The surface we want to cover lies on a bacterial DUF6036 domain-containing protein. It has a strand with an exposed edge, a neighbouring loop carrying a proline and a histidine, and a largely hydrophobic patch beside a charged N-terminal helix.

Here is the target: MNRDFSELLRAFNDHKVDYLVVGAHALAAHGHVRATKDLDVWIRPEIENARRTLQALESYGAPLHDLTEKDLAVPGTVFQIGIPPLRIVILTRIDGVEFAVAWQDRLHTNFGNESAWVISLKHLIANKKASGRPQDLVDVQTIEDGLS

And here is our starting minibinder: EKVVSFGEGGNVSFEEAIELYAEHLIRRLKKMKSEKAKRALIRRYARIQRDFYGEEIRRKFLKLAKKRIKEENQ

The predicted pose of the binder on its target:
Amino acid sequence: MNRDFSELLRAFNDHKVDYLVVGAHALAAHGHVRATKDLDVWIRPEIENARRTLQALESYGAPLHDLTEKDLAVPGTVFQIGIPPLRIVILTRIDGVEFAVAWQDRLHTNFGNESAWVISLKHLIANKKASGRPQDLVDVQTIEDGLS
Amino acid sequence: EKVVSFGEGGNVSFEEAIELYAEHLIRRLKKMKSEKAKRALIRRYARIQRDFYGEEIRRKFLKLAKKRIKEENQ
Repeated sequence: MNRDFSELLRAFNDHKVDYLVVGAHALAAHGHVRATKDLDVWIRPEIENARRTLQALESYGAPLHDLTEKDLAVPGTVFQIGIPPLRIVILTRIDGVEFAVAWQDRLHTNFGNESAWVISLKHLIANKKASGRPQDLVDVQTIEDGLS
Repeated sequence: EKVVSFGEGGNVSFEEAIELYAEHLIRRLKKMKSEKAKRALIRRYARIQRDFYGEEIRRKFLKLAKKRIKEENQ
């Protein structure tokens, strides 16, 4: 995993942020590696967790002037660090799954030297089916073929 | 639904983003005593700018940060 990404996850861990890695890095954690330049992190949309998330982002060194606790406390916010080809994307909602439900089945795994919470395979599949973009459906097919 | 991003296609201009980064760095430096730790923090912020936004952004950020540090020491 890229050092910029592992340092972000460390900051989230140090500040006790409730989060789940989703997207391509979650897919890789479940054994289905494909190239990606993005780290996608889904946070619990709740005021105390939003506060911890802002503190973690500040410690990491992200600019926060336009981002508020209220933004991170409601579903539907997307905060991005970087421009193509490298991004960290912080999300307060994903399609097809509620955070509290996904949180119950969270997995603890390693990304290089850093540990992280990752969405379960079941909920990753549900998310990709609900999103329905071409790559998401390819990913579902790859996962389902591997499960036999 | 709200998207917050910086630079091209974002809701914060390139120059505004550099100013935000420099302001944030200065606030953290004011709370520190170790010169070695201060230099490490400056290098960390510069690396993040380069990695996520490119060398031109890193260079402009460092130029502004050095100017602001001098202003704070007066």

The binder's strand pairs with target V78 and Q80. Its first helix lies along target residues E58 to H65, and its second reaches target R3, D4, E7 and the patch around I81. Every structure and outcome you will see comes from computation, and none has been measured.

## Design 1: D51L

If we test D51L, it should come out behind the starting design, our current lead. On the second helix, binder D51 rests against target D4. Leucine removes a pairing of like charges, yet the variant cannot be placed reliably, so the contacts leave this loss unexplained.

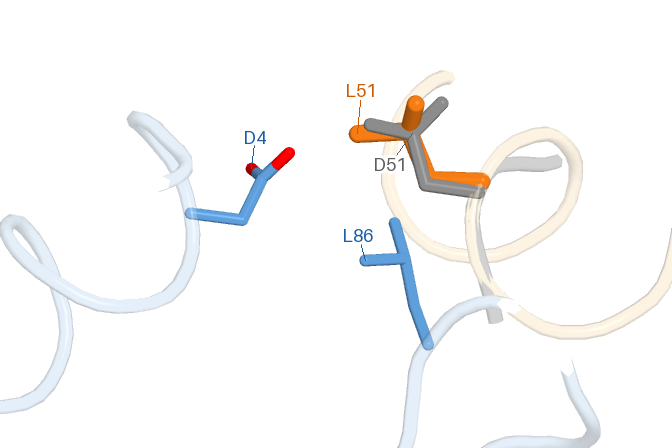
D51L near target D4 and L86, with the old side chain gray, the new one orange and target residues blue. Throughout, dashed lines are the polar contacts of just the one model drawn; the text follows the consensus of the predictions, so the two can differ.

## Design 2: R47Y

For R47Y, predicted affinity is sharply down. Binder R47, on the second helix, forms salt bridges with target D4 and E7 despite lying against positive R3. Tyrosine cannot supply that charge, which may be why no dependable complex emerges.

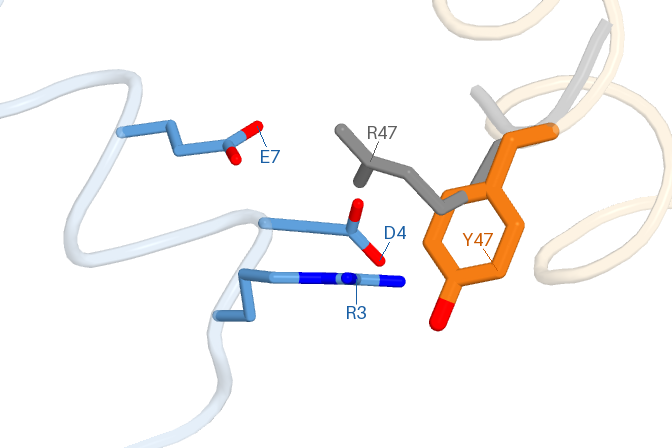
R47Y laid onto the earlier pose, with target R3, D4 and E7.

## Design 3: R44S

The R44S variant's modelled interaction loses much of the current lead's strength. Binder R44, on the same helix, pairs with target E7, leans on Y60 and hydrogen-bonds to its backbone. Serine is probably too short to reach, and the binder's placement becomes uncertain.

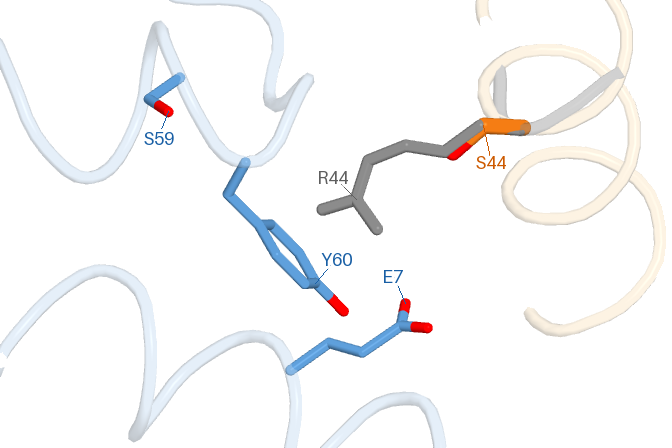
R44S laid onto the earlier pose, with target E7, S59 and Y60.

## Design 4: Y21F

Y21F yields a binder predicted to be far tighter. Both rings sit against target P63 from the first helix, so perhaps this nonpolar spot is more comfortable without a hydroxyl. Elsewhere, binder K2 gains a salt bridge and a hydrogen bond with target D66, while losing its backbone bond to G76. We carry Y21F forward.

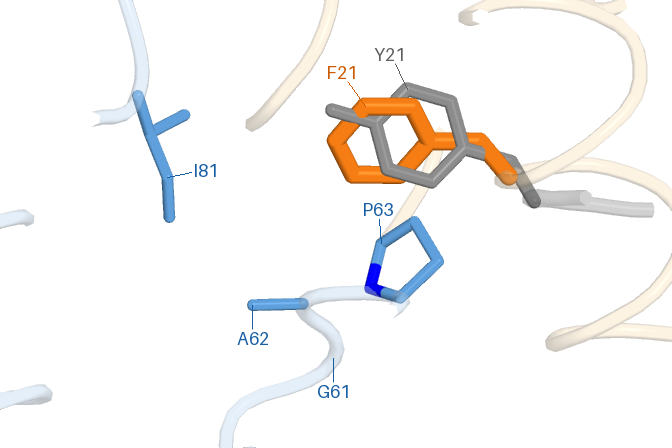
Y21F beside target G61, A62, P63 and I81.

## Design 5: V3E/Y45V

With V3E/Y45V, predicted recognition of the target is far poorer. On the strand, binder position 3 trades hydrophobic contact with target V78 for a hydrogen bond to Q80. On the second helix, the smaller binder V45 still touches target G61. Either mutation could be responsible.

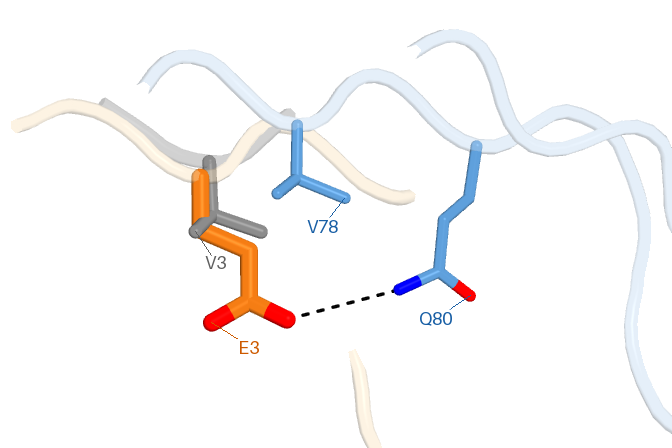
V3E beside target V78 and Q80.

## Design 6: R44M

If tested, R44M should fall far behind the current lead. Methionine offers much of arginine's length, but neither a charge nor a hydrogen bond donor for the backbone of target Y60, and the complex is unresolved. Taken with serine, this suggests that reach alone is insufficient.

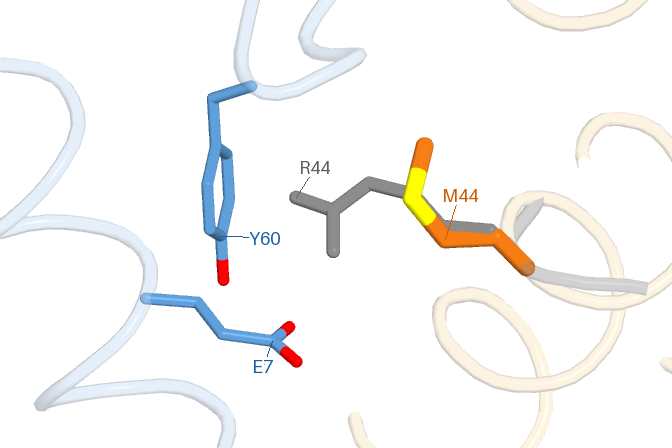
R44M laid onto the earlier pose, with target E7 and Y60.

## Design 7: E16L

E16L sends computed affinity steeply down. Binder E16, on the first helix, hydrogen-bonds to target H65, whereas leucine only grazes it. The bonds from binder S5 to target Q80 and binder H24 to target E58 also disappear. A polar partner seems useful here.

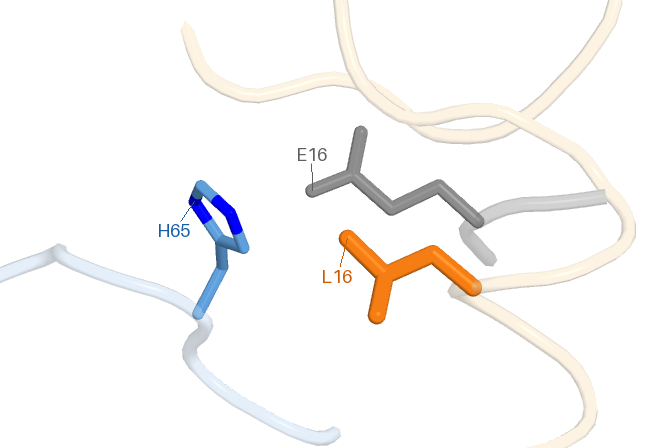
E16L beside target H65.

## Design 8: K2W/R28N

The K2W/R28N interaction is predicted to be far weaker than the current lead's. Binder K2 forms salt bridges with target D66 and D71, while binder R28 bonds to the backbone of target E58 and S59. Tryptophan lacks the charge and asparagine the reach, but with both changed and no trustworthy pose, we cannot divide the blame.

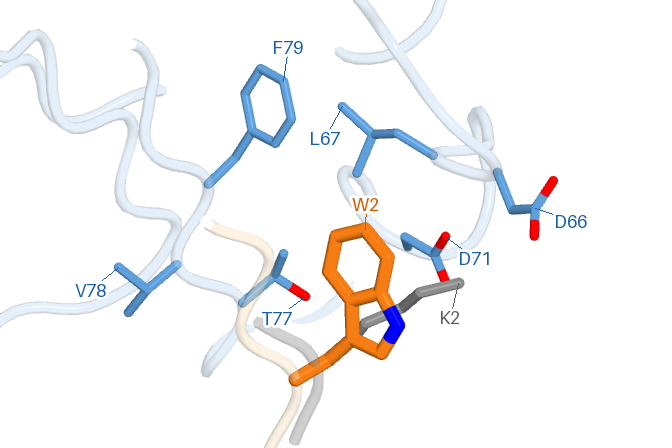
K2W among target D66, L67, D71 and T77.

## Design 9: E1M/V4I

Applying E1M/V4I gives a much looser binder in the model. At the binder's tip, methionine stays against target G76 but loses the salt bridge to R93. Binder I4 keeps valine's strand pairing and its contacts with target L67 and F79. The lost charge is a plausible cause, though the added bulk could also matter.

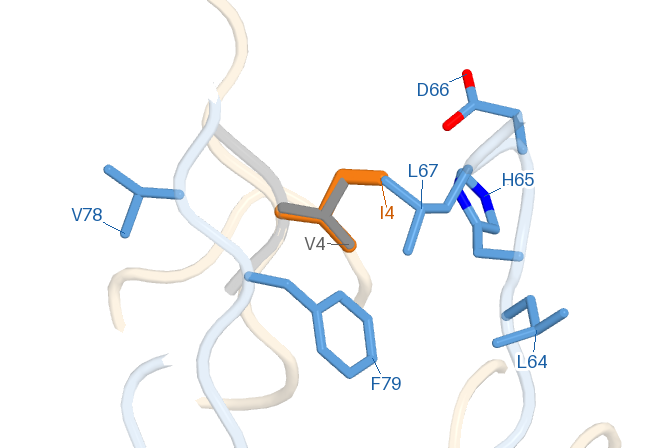
V4I among target H65, L67, V78 and F79.

## Design 10: L20Y

In the L20Y variant, computed recognition is much poorer. Binder L20, on the first helix, nestles against target P63 and H65. Tyrosine keeps these and adds L64, but binder V4 loses target L67, and binder H24 loses its bond to target E58. The larger ring may disturb the surrounding fit.

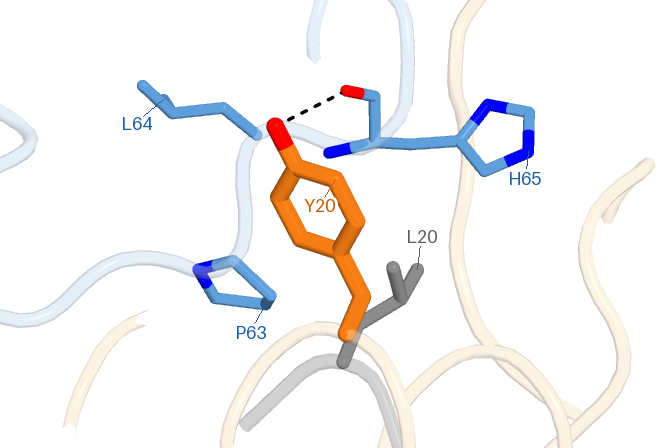
L20Y against target P63, L64 and H65.

## Design 11: S5Q/R28T

If we try S5Q/R28T, it should finish far behind the current lead. On the strand, glutamine preserves serine's hydrogen bond to target Q80. On the first helix, threonine loses arginine's hold on the backbone of target E58 and S59. That makes R28T the likelier cause, although we have not isolated it.

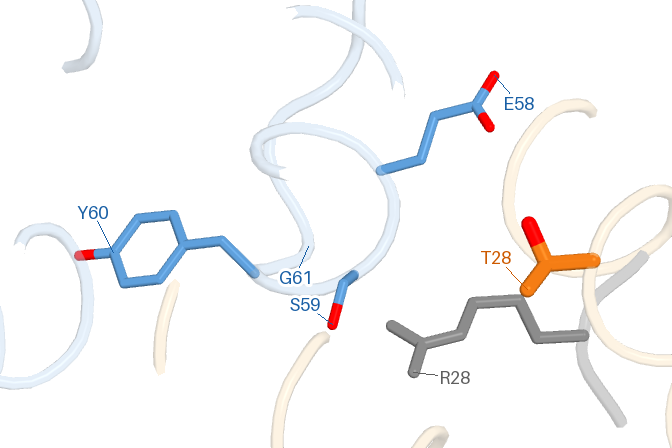
R28T near target E58, S59, Y60 and G61.

## Design 12: F52L

With F52L, expected affinity drops heavily. Binder F52, on the second helix, fits among target D4, I81, G82, L86, R87 and I88. Leucine makes no lasting contact, and the binder shifts on the target. The aromatic ring appears to anchor this arrangement.

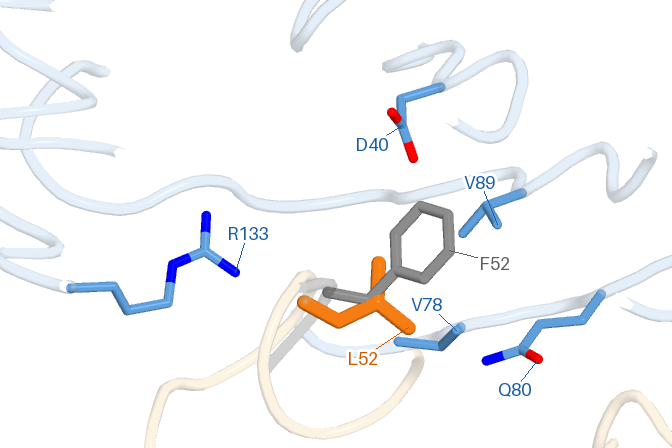
F52L with the old binder laid onto the new pose, near target D40, V78, Q80, V89 and R133.

## Design 13: R44K/I48M

The R44K/I48M interaction gains predicted strength over the current lead. Lysine keeps the hydrogen bond to the backbone of target Y60, while giving up the E7 salt bridge and the packing against Y60. Methionine now settles onto Y60, which isoleucine only brushed. The two may share arginine's former job, so neither gets sole credit. Both join Y21F in the current lead.

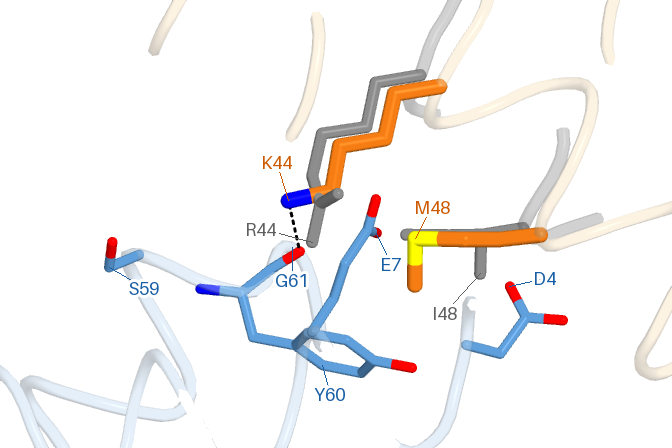
R44K/I48M beside target D4, E7, S59, Y60 and G61.

## Design 14: S5I

S5I yields a binder predicted to be about equivalent to the current lead. Isoleucine still lies against target Q80 but cannot form serine's side-chain hydrogen bond, suggesting that this bond is dispensable. We keep serine.

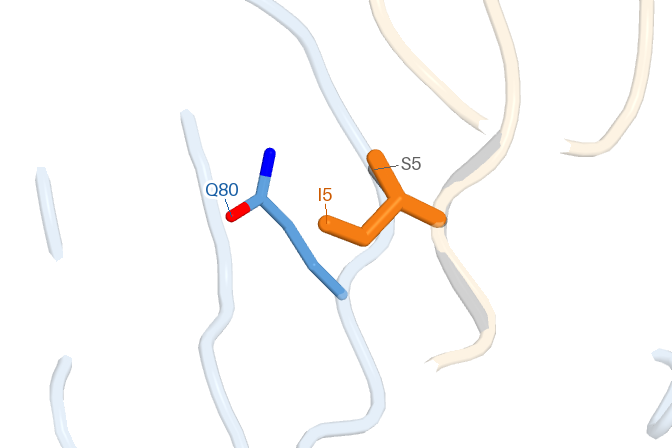
S5I beside target Q80.

## Design 15: K66R

In the K66R variant, modelled recognition is essentially intact. This position is on the binder's third helix, where neither side chain consistently meets the target, so little change makes sense. The current lead stands.

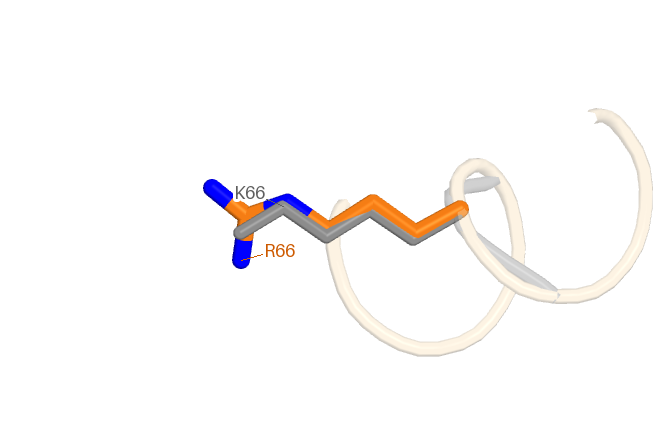
K66R, with no target residue close enough to draw.

## Design 16: F21R/F52Y

If tested, F21R/F52Y should trail the current lead by a wide margin. Arginine puts a charge where a ring met target P63, and tyrosine brings a hydroxyl to the patch around target I81. Either could be costly to bury, but there is no reliable pose to check.

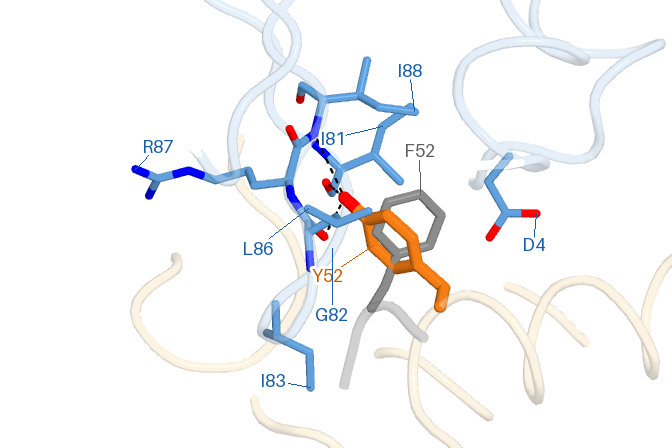
F52Y among target D4, I81, G82, I83, L86, R87 and I88.

## Design 17: E1D/Y53W

For E1D/Y53W, predicted affinity is about flat. Aspartate preserves the salt bridge with target R93. On the second helix, tryptophan still covers target G82 and I83, though tyrosine's hydrogen bond to the G82 backbone is gone. Retaining charge and aromatic contact may be enough. Neither mutation is carried forward.

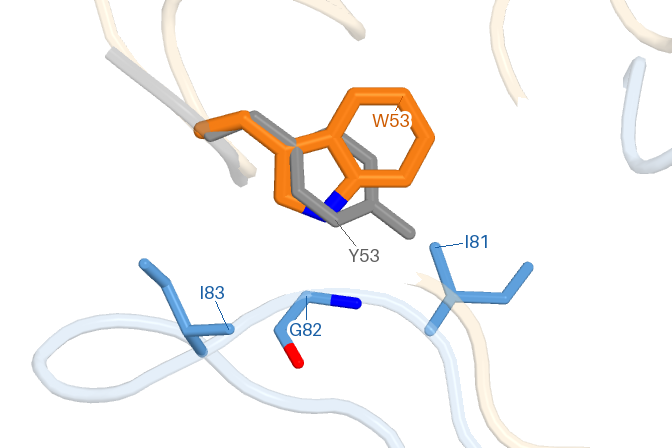
Y53W beside target I81, G82 and I83.

## Design 18: V4F/Y53I

The V4F/Y53I interaction loses a great deal of computed strength against the current lead. Binder F4 maintains the strand pairing and touches target F79, but loses L67. Binder I53 scarcely reaches target I83 and loses G82. Both sites appear to fit less well, and we cannot separate their effects.

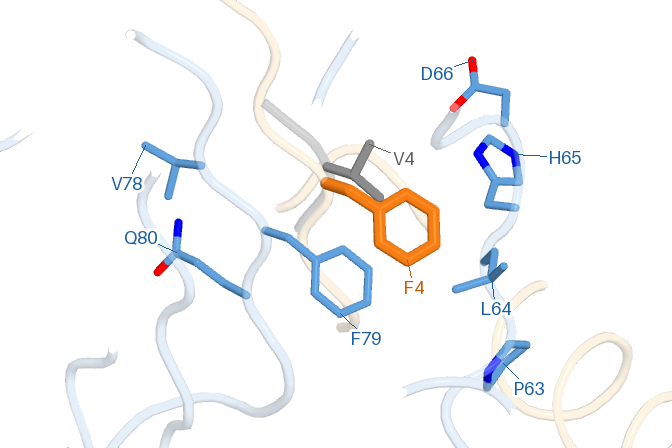
V4F among target P63, H65, V78, F79 and Q80.

## What the target asks for

Our best binder overall is design 13, carrying Y21F/R44K/I48M. It is predicted to bind far better than the start, with a confidently modelled interface.

Here is its sequence: EKVVSFGEGGNVSFEEAIELFAEHLIRRLKKMKSEKAKRALIRKYARMQRDFYGEEIRRKFLKLAKKRIKEENQ

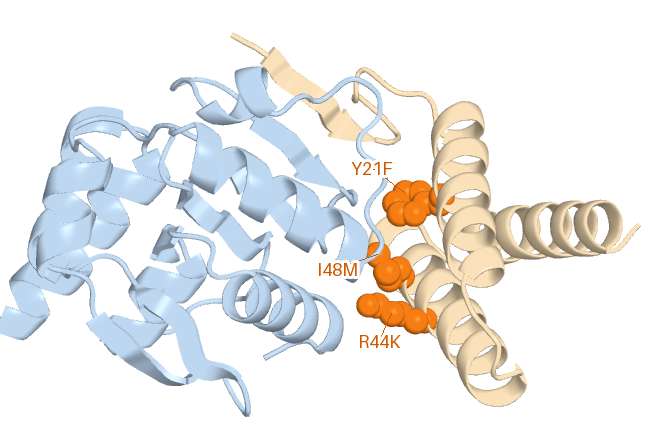
The final complex, with the target pale blue, the binder pale orange and the Y21F/R44K/I48M side chains as orange spheres.

The predictions favor a binder strand paired with target V78 and Q80, with a compact valine at binder position 4. Designs with paired mutations also hint at keeping an acid at 1 for target R93 and lysine at 2 for target D66 and D71.

On the binder's first helix, they favor glutamate at 16 for target H65, leucine at 20 and phenylalanine at 21 against target P63, and probably arginine at 28. On the second, they favor a long, positive hydrogen bond donor at 44 together with methionine at 48 for target Y60, arginine at 47 for target D4 and E7, phenylalanine at 52 in the hydrophobic patch, and probably an aromatic ring at 53.

Binder positions 5 and 66 tolerate the substitutions tried. The predictions advise against removing the charges at 16, 44, 47 or even 51, crowding position 20, or giving up the ring at 52.